# Editing a minibinder against a ferritin/DPS domain protein

The starting design is an 87-residue minibinder that rests its first and third helices against a ferritin/DPS domain-containing protein from Mycoplasmatota. Every structure here, like every gain, loss or tie, is a computational estimate rather than a measurement.

Target sequence: MNKLNYLYTLQASLSVLSLKIKNAHWHLQGETFFEVHEELDKLHEEVSSFTDEVAEKLVMFDMLALGSYQEVLKQSLVSEVEAKHWSVKEVSTTFAHDLKVVLDFIGTLENIDFRVQPVLDEIVLMLHKKVWMFSKLSK

Starting design: GEEPELTPEHSERMPVLFKLAMKYAEEYFEAYKAGDEEGEAEVLRNLMAEFKELVGEDENDAYYERLGKRALDAQAAAEELQEAQQQ

The predicted pose of the binder on its target:
Amino acid sequence: MNKLNYLYTLQASLSVLSLKIKNAHWHLQGETFFEVHEELDKLHEEVSSFTDEVAEKLVMFDMLALGSYQEVLKQSLVSEVEAKHWSVKEVSTTFAHDLKVVLDFIGTLENIDFRVQPVLDEIVLMLHKKVWMFSKLSK
Amino acid sequence: GEEPELTPEHSERMPVLFKLAMKYAEEYFEAYKAGDEEGEAEVLRNLMAEFKELVGEDENDAYYERLGKRALDAQAAAEELQEAQQQ
Repeated sequence: MNKLNYLYTLQASLSVLSLKIKNAHWHLQGETFFEVHEELDKLHEEVSSFTDEVAEKLVMFDMLALGSYQEVLKQSLVSEVEAKHWSVKEVSTTFAHDLKVVLDFIGTLENIDFRVQPVLDEIVLMLHKKVWMFSKLSK
Repeated sequence: GEEPELTPEHSERMPVLFKLAMKYAEEYFEAYKAGDEEGEAEVLRNLMAEFKELVGEDENDAYYERLGKRALDAQAAAEELQEAQQQ
């Protein structure tokens, strides 16, 4: 197993998630629109920032980060979705699930390079908090 | 979508699935490199058989199989890319 291959998986998954968040952000309908619309924007900002950090970590190890949509789609744990209208319940269910997929993937990793671990710790903190927050939207 | 609701059972199953995807990754990659679609399918069947033995059958097993395949494919594609960059 390549000791850094999980960074590709993580970059890809966060990249697909980034566009998916915007899809929901642009096409949200229903009650609590203003609050949820804003929370999706905040989530996108954090996910995009961590995507950049993961990609740069690959480059720090003299690897090429993923650079095309085809490469991203091949390696993502998060599935894309076509444009559609989103209800708040769909936002809650979809993103709580997708964030949990990424979180649980990170949780299964072993023998993480110490130079990578701090970035993963920060991502884990963000994911765990957001899973909780988005799970509450459908309650 | 196709995503199951987050329940305690679902939360417990996902880490097991990813651990198994890591366990089967090398065998899957060899089939993937060879273009051996039946070999890939056999690895996935073995993964899912072990998964069900560890956590029991579930109404969402079709979903877990799709996620498992996605994880295997992602790892294989990542390893293929890594090998190409190191040549």

On binder helix 1, Phe18 lies among the target's Leu77, Val101, Asp104, Phe105 and Thr108, flanked by the binder's Met14, Pro15, Lys19 and Met22. Helix 3 runs from target His97 past Gln75 to Tyr8 and Leu64. In the binder's opening loop, Leu6 leans on target Ala96, His97 and Lys100.

Each candidate is one edit of the template, the best design so far, and is compared with it. Edits always name binder residues.

## Gln86→His

Gln86→His leaves the ranking about where it was. Near the end of helix 3, glutamine only grazes target Asn2, and histidine finds no lasting partner, so there seems little to lose. The starting design remains the template.

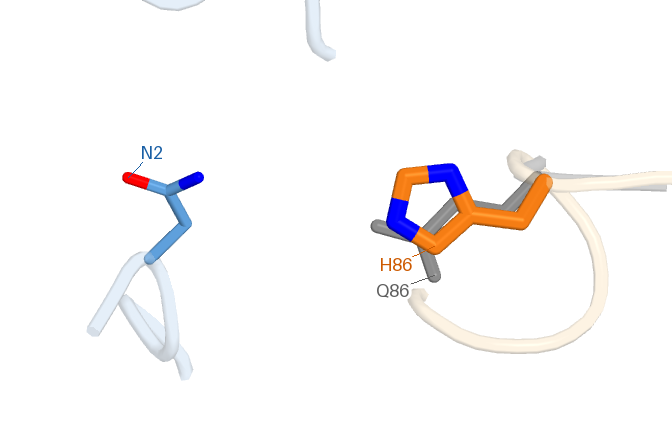
Gln86→His near target Asn2, with the old side chain gray, the new one orange and target residues blue. These views use one predicted model apiece and draw its polar contacts as dashes; the discussion ignores those that don't recur across predictions.

## Met22→Arg

Met22→Arg is predicted to improve binding. On helix 1, methionine rests against target Thr108 and Leu109. Arginine gives up Leu109 but stays against Thr108, hydrogen-bonding to both its side chain and its backbone. A long residue with a charged, hydrogen-donating tip plausibly suits the oxygens at this end of a target helix. Elsewhere, binder Glu79 gains a hydrogen bond to target Asn5, and binder Met14 leaves target Lys100. This candidate becomes the template.

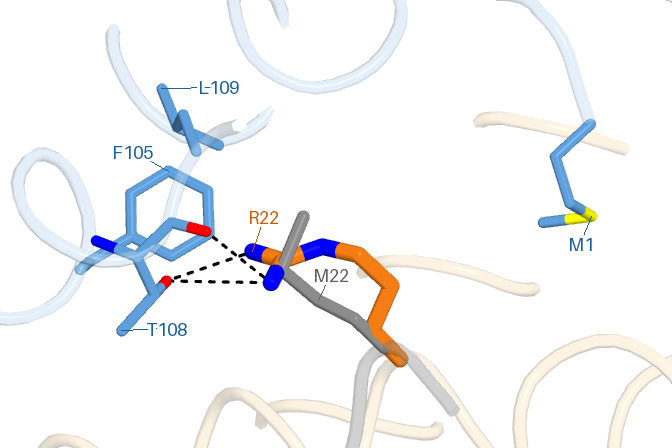
Met22→Arg with target Met1, Phe105, Thr108 and Leu109.

## Ala74→Val

With Ala74→Val, predicted binding is essentially unchanged. The helix 3 alanine touches target Gln75, and valine also reaches Thr9 and Leu77. Nearby, binder Arg70 trades its packing against target Ser76 and Ser79 for a hydrogen bond to the Ser76 backbone, so gains and losses may cancel. Alanine stays.

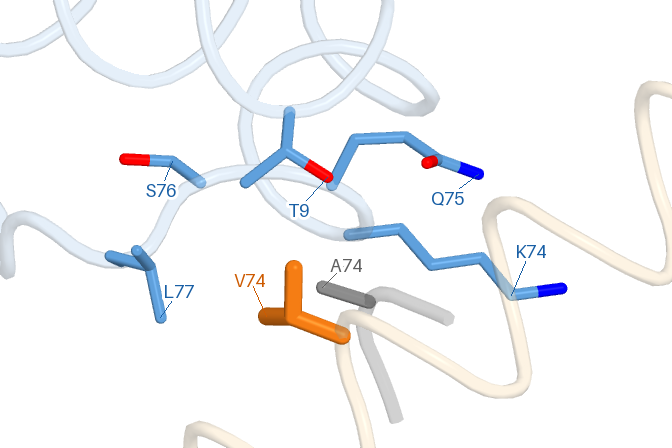
Ala74→Val with target Thr9, Gln75 and Leu77.

## Gln85→Arg

Gln85→Arg ranks level with the template. Both residues, late in helix 3, hydrogen-bond to target Tyr8 and lie against Leu64. Arginine adds bonds to the target backbone at Leu64 and Ala65, while binder Ala78 loses its backbone bond to target Gln75. The added bonds bring no net benefit, and the edit is dropped.

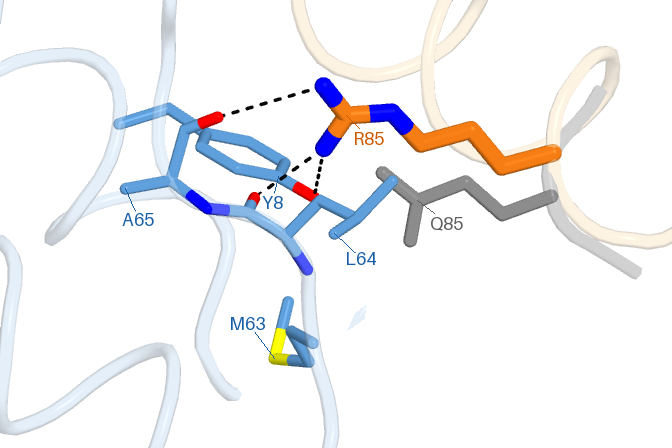
Gln85→Arg with target Tyr8, Met63, Leu64 and Ala65.

## Arg22→Gln

Arg22→Gln is inferior by the score. Glutamine reproduces arginine's packing and hydrogen bonds with target Thr108, so these contacts do not explain the loss. Arginine's positive charge or greater reach may matter beyond the bonds themselves. The template keeps Arg22.

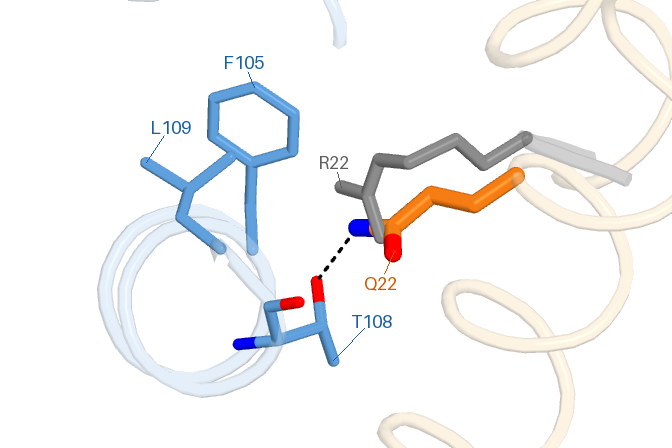
Arg22→Gln with target Phe105, Thr108 and Leu109.

## Glu5→Pro

Glu5→Pro makes no appreciable difference to the ranking. Proline removes the opening loop's salt bridge to target Lys89, and the bridge from binder Glu3 to target Lys20 goes too. Such charge pairs often contribute little when water competes for them. The edit is not kept.

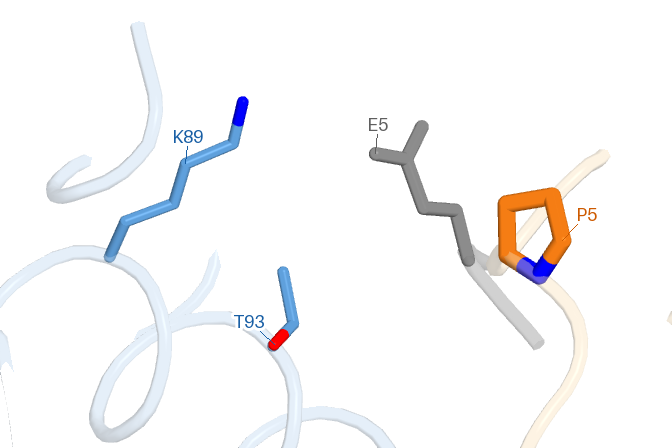
Glu5→Pro with target Lys89 and Thr93.

## Asp73→Ala

Asp73→Ala is neutral by the score. Either side chain on helix 3 merely brushes target Lys74, suggesting that aspartate gains little from the opposite charge nearby. The template is unchanged.

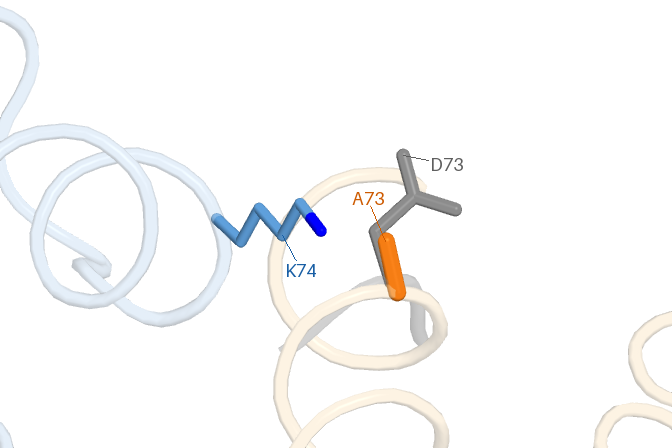
Asp73→Ala beside target Lys74.

## Gly1→Asn

The Gly1→Asn candidate roughly ties with the template. At the binder's tip, glycine has only glancing contact with target Glu90, and asparagine holds on to nothing. Binder Ala77 picks up target Lys74 without evident benefit, and glycine stays.

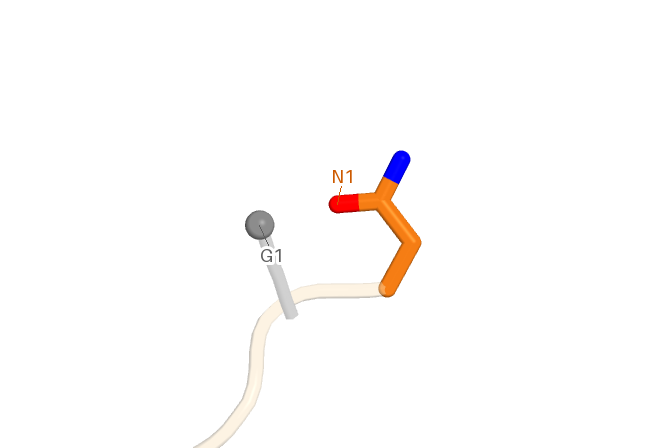
Gly1→Asn, with the old binder laid onto the new pose and no target residue near enough to draw.

## Phe18→Lys

Phe18→Lys is predicted to impair binding severely. The helix 1 ring sits among target Leu77, Val101, Asp104, Phe105 and Thr108. With lysine, the binder cannot be placed reliably, so its new contacts are unknown. A likely cause is the loss of a broad nonpolar face, together with the cost of putting a charge into a largely hydrophobic patch. Phenylalanine is retained.

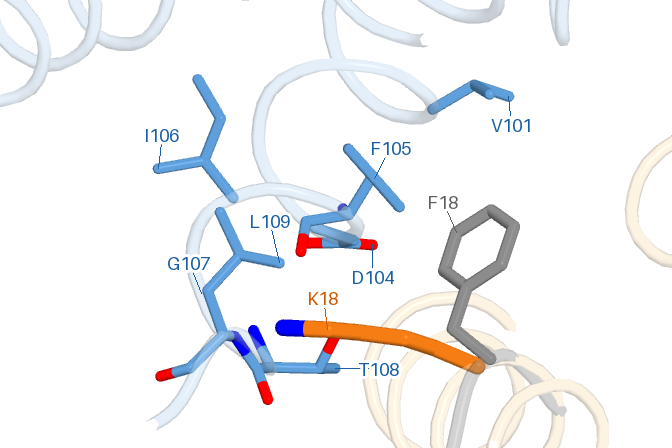
Phe18→Lys, laid onto the earlier design's pose, with target Val101, Asp104, Phe105 and Thr108.

## Ser11→Trp

Ser11→Trp ranks lower. Early in helix 1, serine hydrogen-bonds to target Lys100. Tryptophan bonds to it through the backbone instead and lies against target Lys100 and Val131, while binder Leu6 loses its hold on that lysine. The bulky ring may disturb its neighbours more than its added surface repays. Serine stays.

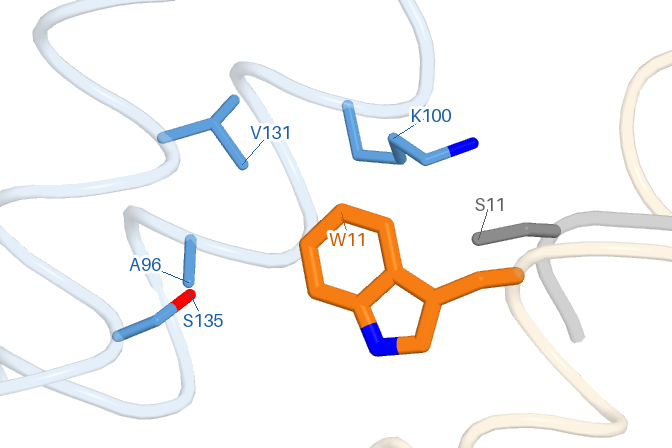
Ser11→Trp with target Ala96, Lys100, Val131 and Ser135.

## Arg22→Trp

Arg22→Trp is predicted to diminish binding. Tryptophan covers target Phe105 and Leu109 and still hydrogen-bonds to Thr108, but lacks arginine's bond to the Thr108 backbone. Since methionine, glutamine and tryptophan all trail arginine, a positive charge on a long, flexible chain is a reasonable guess at what counts. Arg22 remains.

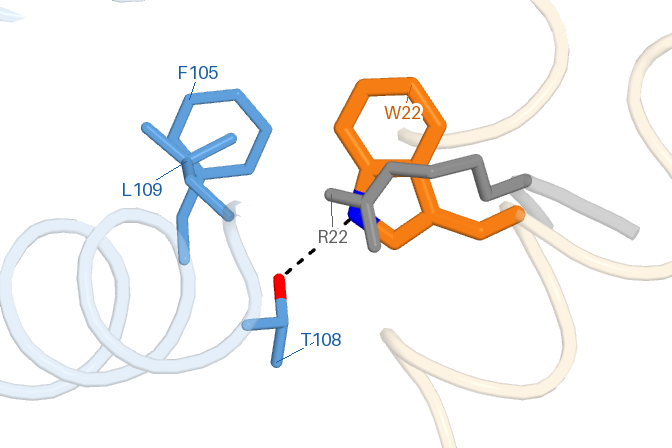
Arg22→Trp with target Phe105, Thr108 and Leu109.

## Pro15→Gln

Pro15→Gln is predicted to boost binding. Proline touches target Asp104, whereas glutamine rests on Thr108. Other contacts shift too: binder Phe29 reaches target Met1 and binder Arg70 bonds to the backbone of target Ser76, while binder Phe18 leaves target Val101 and binder Glu3 loses its bridge to target Lys20.

Proline lacks the backbone hydrogen used in helical bonding, so replacing it may let helix 1 settle more favorably, though this cannot be separated from glutamine's own contribution. The candidate, carrying Gln15 and Arg22, becomes the template.

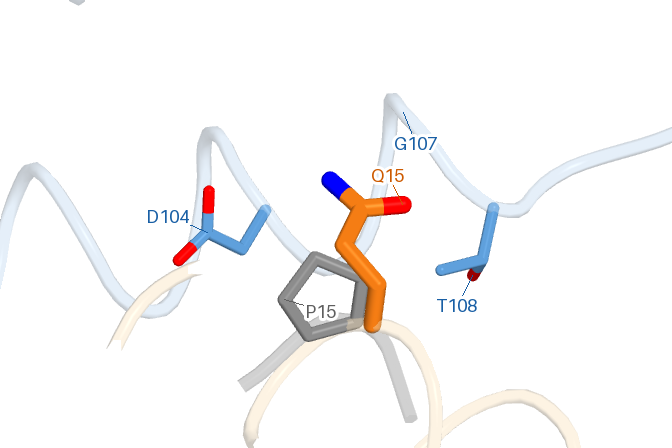
Pro15→Gln with target Asp104, Gly107 and Thr108.

## Asn60→Tyr

After Asn60→Tyr, the ranking holds steady. Neither side chain in this binder loop makes lasting contact with the target. Binder Ser11 and Gln15 gain hydrogen bonds to target Asp104, to no clear effect, and the edit is set aside.

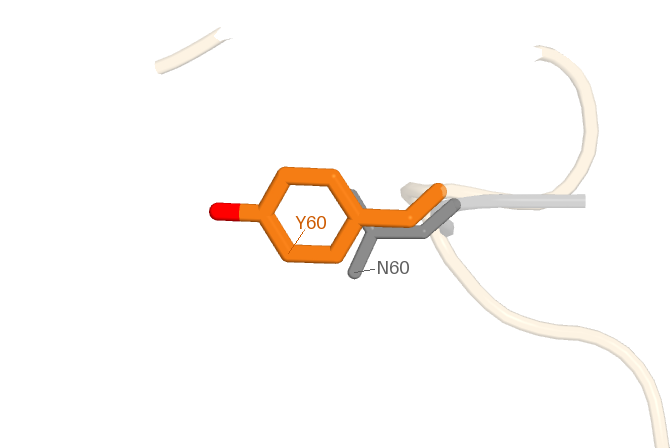
Asn60→Tyr, with no target residue close enough to show.

## Asp73→Glu

Asp73→Glu neither raises nor lowers predicted binding appreciably. The longer acid still only skims target Lys74. Together with the alanine result, this suggests that neither charge nor length matters much here. Aspartate stays.

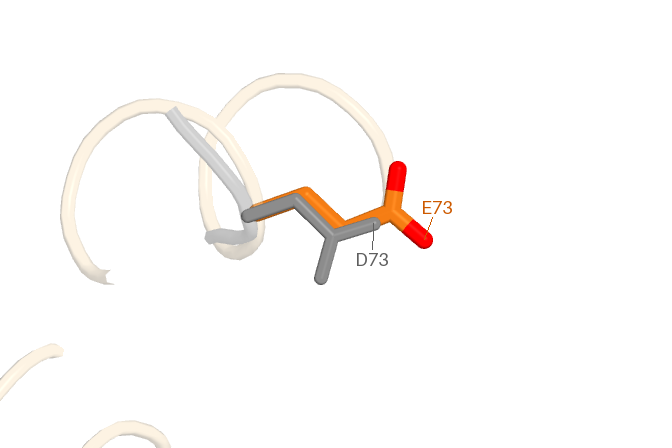
Asp73→Glu, with no target residue within drawing range.

## Glu3→Leu

Glu3→Leu comes out even by the score. Leucine preserves the opening loop's contact with target His97 and removes a negative charge close to target Asp98. That repulsion is apparently not much of a burden, and the template keeps glutamate.

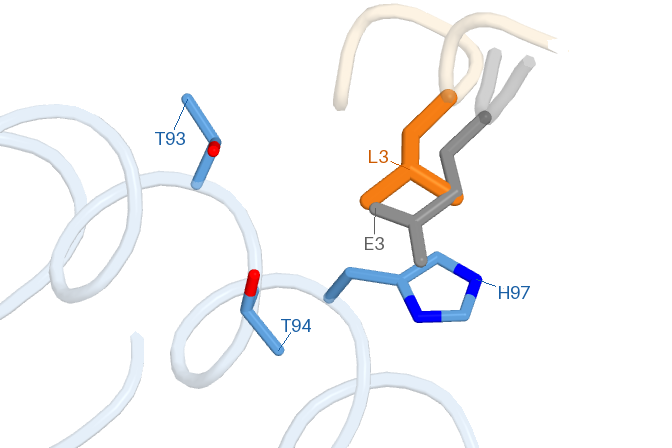
Glu3→Leu with target Thr93, Thr94 and His97.

## Leu6→Phe

The Leu6→Phe candidate ranks below the template. Both loop residues meet target Ala96, His97 and Lys100, so the contacts offer no clear explanation. A rigid ring may fit this surface less comfortably than leucine, which is retained.

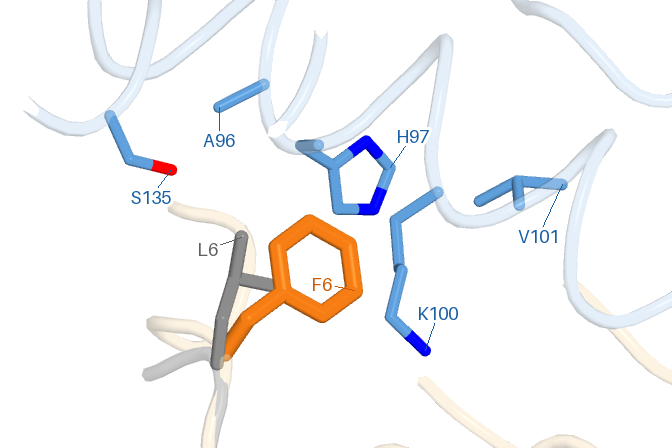
Leu6→Phe with target Ala96, His97, Lys100 and Val101.

## Phe18→Glu

Phe18→Glu is predicted to impair binding. Glutamate keeps only target Asp104, a like charge, and loses Leu77, Phe105 and Thr108. Binder Gln15 and Lys19 also come away from target Thr108. With either charge faring worse than phenylalanine, nonpolar coverage is the likely requirement. Phe18 stays.

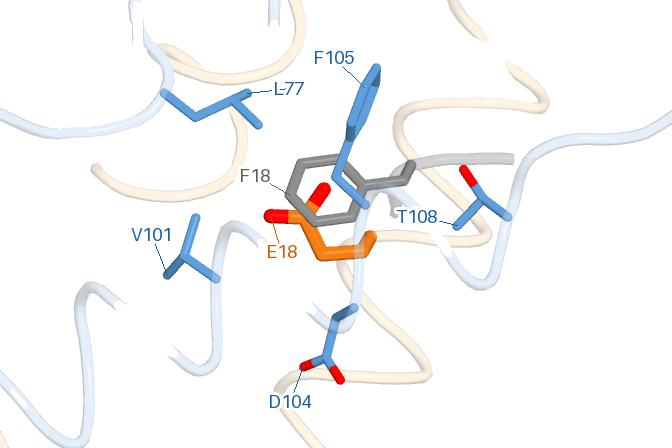
Phe18→Glu with target Leu77, Val101, Asp104, Phe105 and Thr108.

## Glu26→Trp

Glu26→Trp ranks alongside the template. On helix 1, glutamate scarcely reaches target Met1, while tryptophan lies against it. Chain ends are often mobile, which may be why covering this one earns little. The edit is not carried forward.

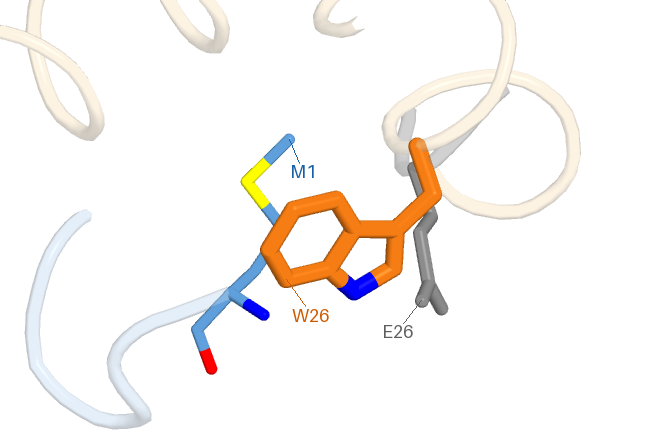
Glu26→Trp beside target Met1.

## Ala74→Gln

By the score, Ala74→Gln is inferior. Glutamine keeps the contact with target Gln75 and adds packing and a hydrogen bond at Thr9. However, binder Phe29 leaves target Met1, and binder Glu79 loses its bond to the backbone of target Asn2. Compact valine is tolerated on an earlier template, so the longer, polar chain may be unsettling the fit. Alanine remains.

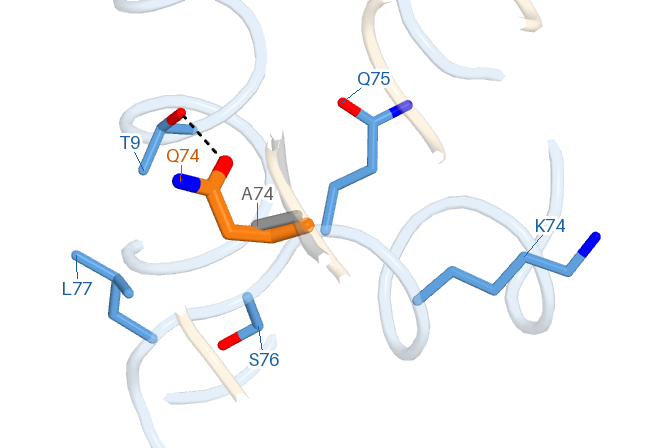
Ala74→Gln with target Thr9, Lys74, Gln75 and Leu77.

## The final design: Pro15→Gln + Met22→Arg

The best design carries Pro15→Gln + Met22→Arg. It ranks far higher than the starting design, and its interface is predicted with confidence.

Final sequence: GEEPELTPEHSERMQVLFKLARKYAEEYFEAYKAGDEEGEAEVLRNLMAEFKELVGEDENDAYYERLGKRALDAQAAAEELQEAQQQ

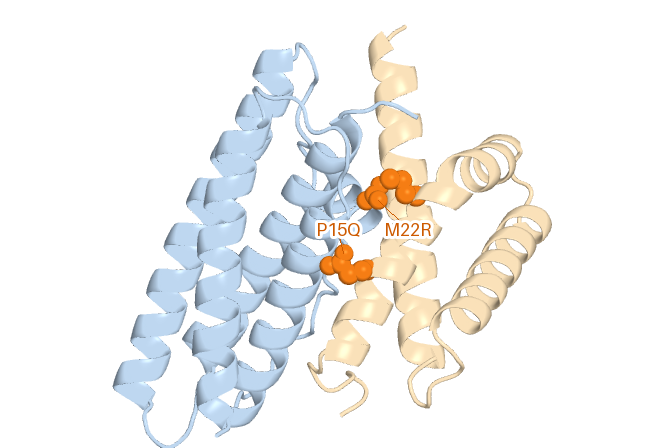
The whole final complex, with the target pale blue, the binder pale orange and the binder's changed side chains, Gln15 and Arg22, as orange spheres.

## What this target wants from a binder

On binder helix 1, the predictions favor a nonpolar ring at position 18, covering target Leu77 and Phe105. Around target Thr108, they prefer arginine at binder position 22 and glutamine over proline at 15. They also prefer small, polar Ser11 and aliphatic Leu6 on the binder to the aromatic replacements tried near target Lys100.

On helix 3, they favor a compact residue, alanine or valine, at position 74. Glutamine and arginine serve about equally at 85, both hydrogen-bonding to target Tyr8. Binder Tyr63, Arg70, Ala78, Glu79, Leu81 and Gln82 also carry the modelled interface, as does Met14 on helix 1, but their preferences are untested.

The predictions argue most strongly against a charge at binder position 18, and also against methionine, glutamine or tryptophan at 22, phenylalanine at 6, tryptophan at 11 and glutamine at 74. The edits tried at peripheral positions 1, 3, 5, 26, 60, 73 and 86 change little, and an added contact alone is a poor guide to whether predicted binding will improve.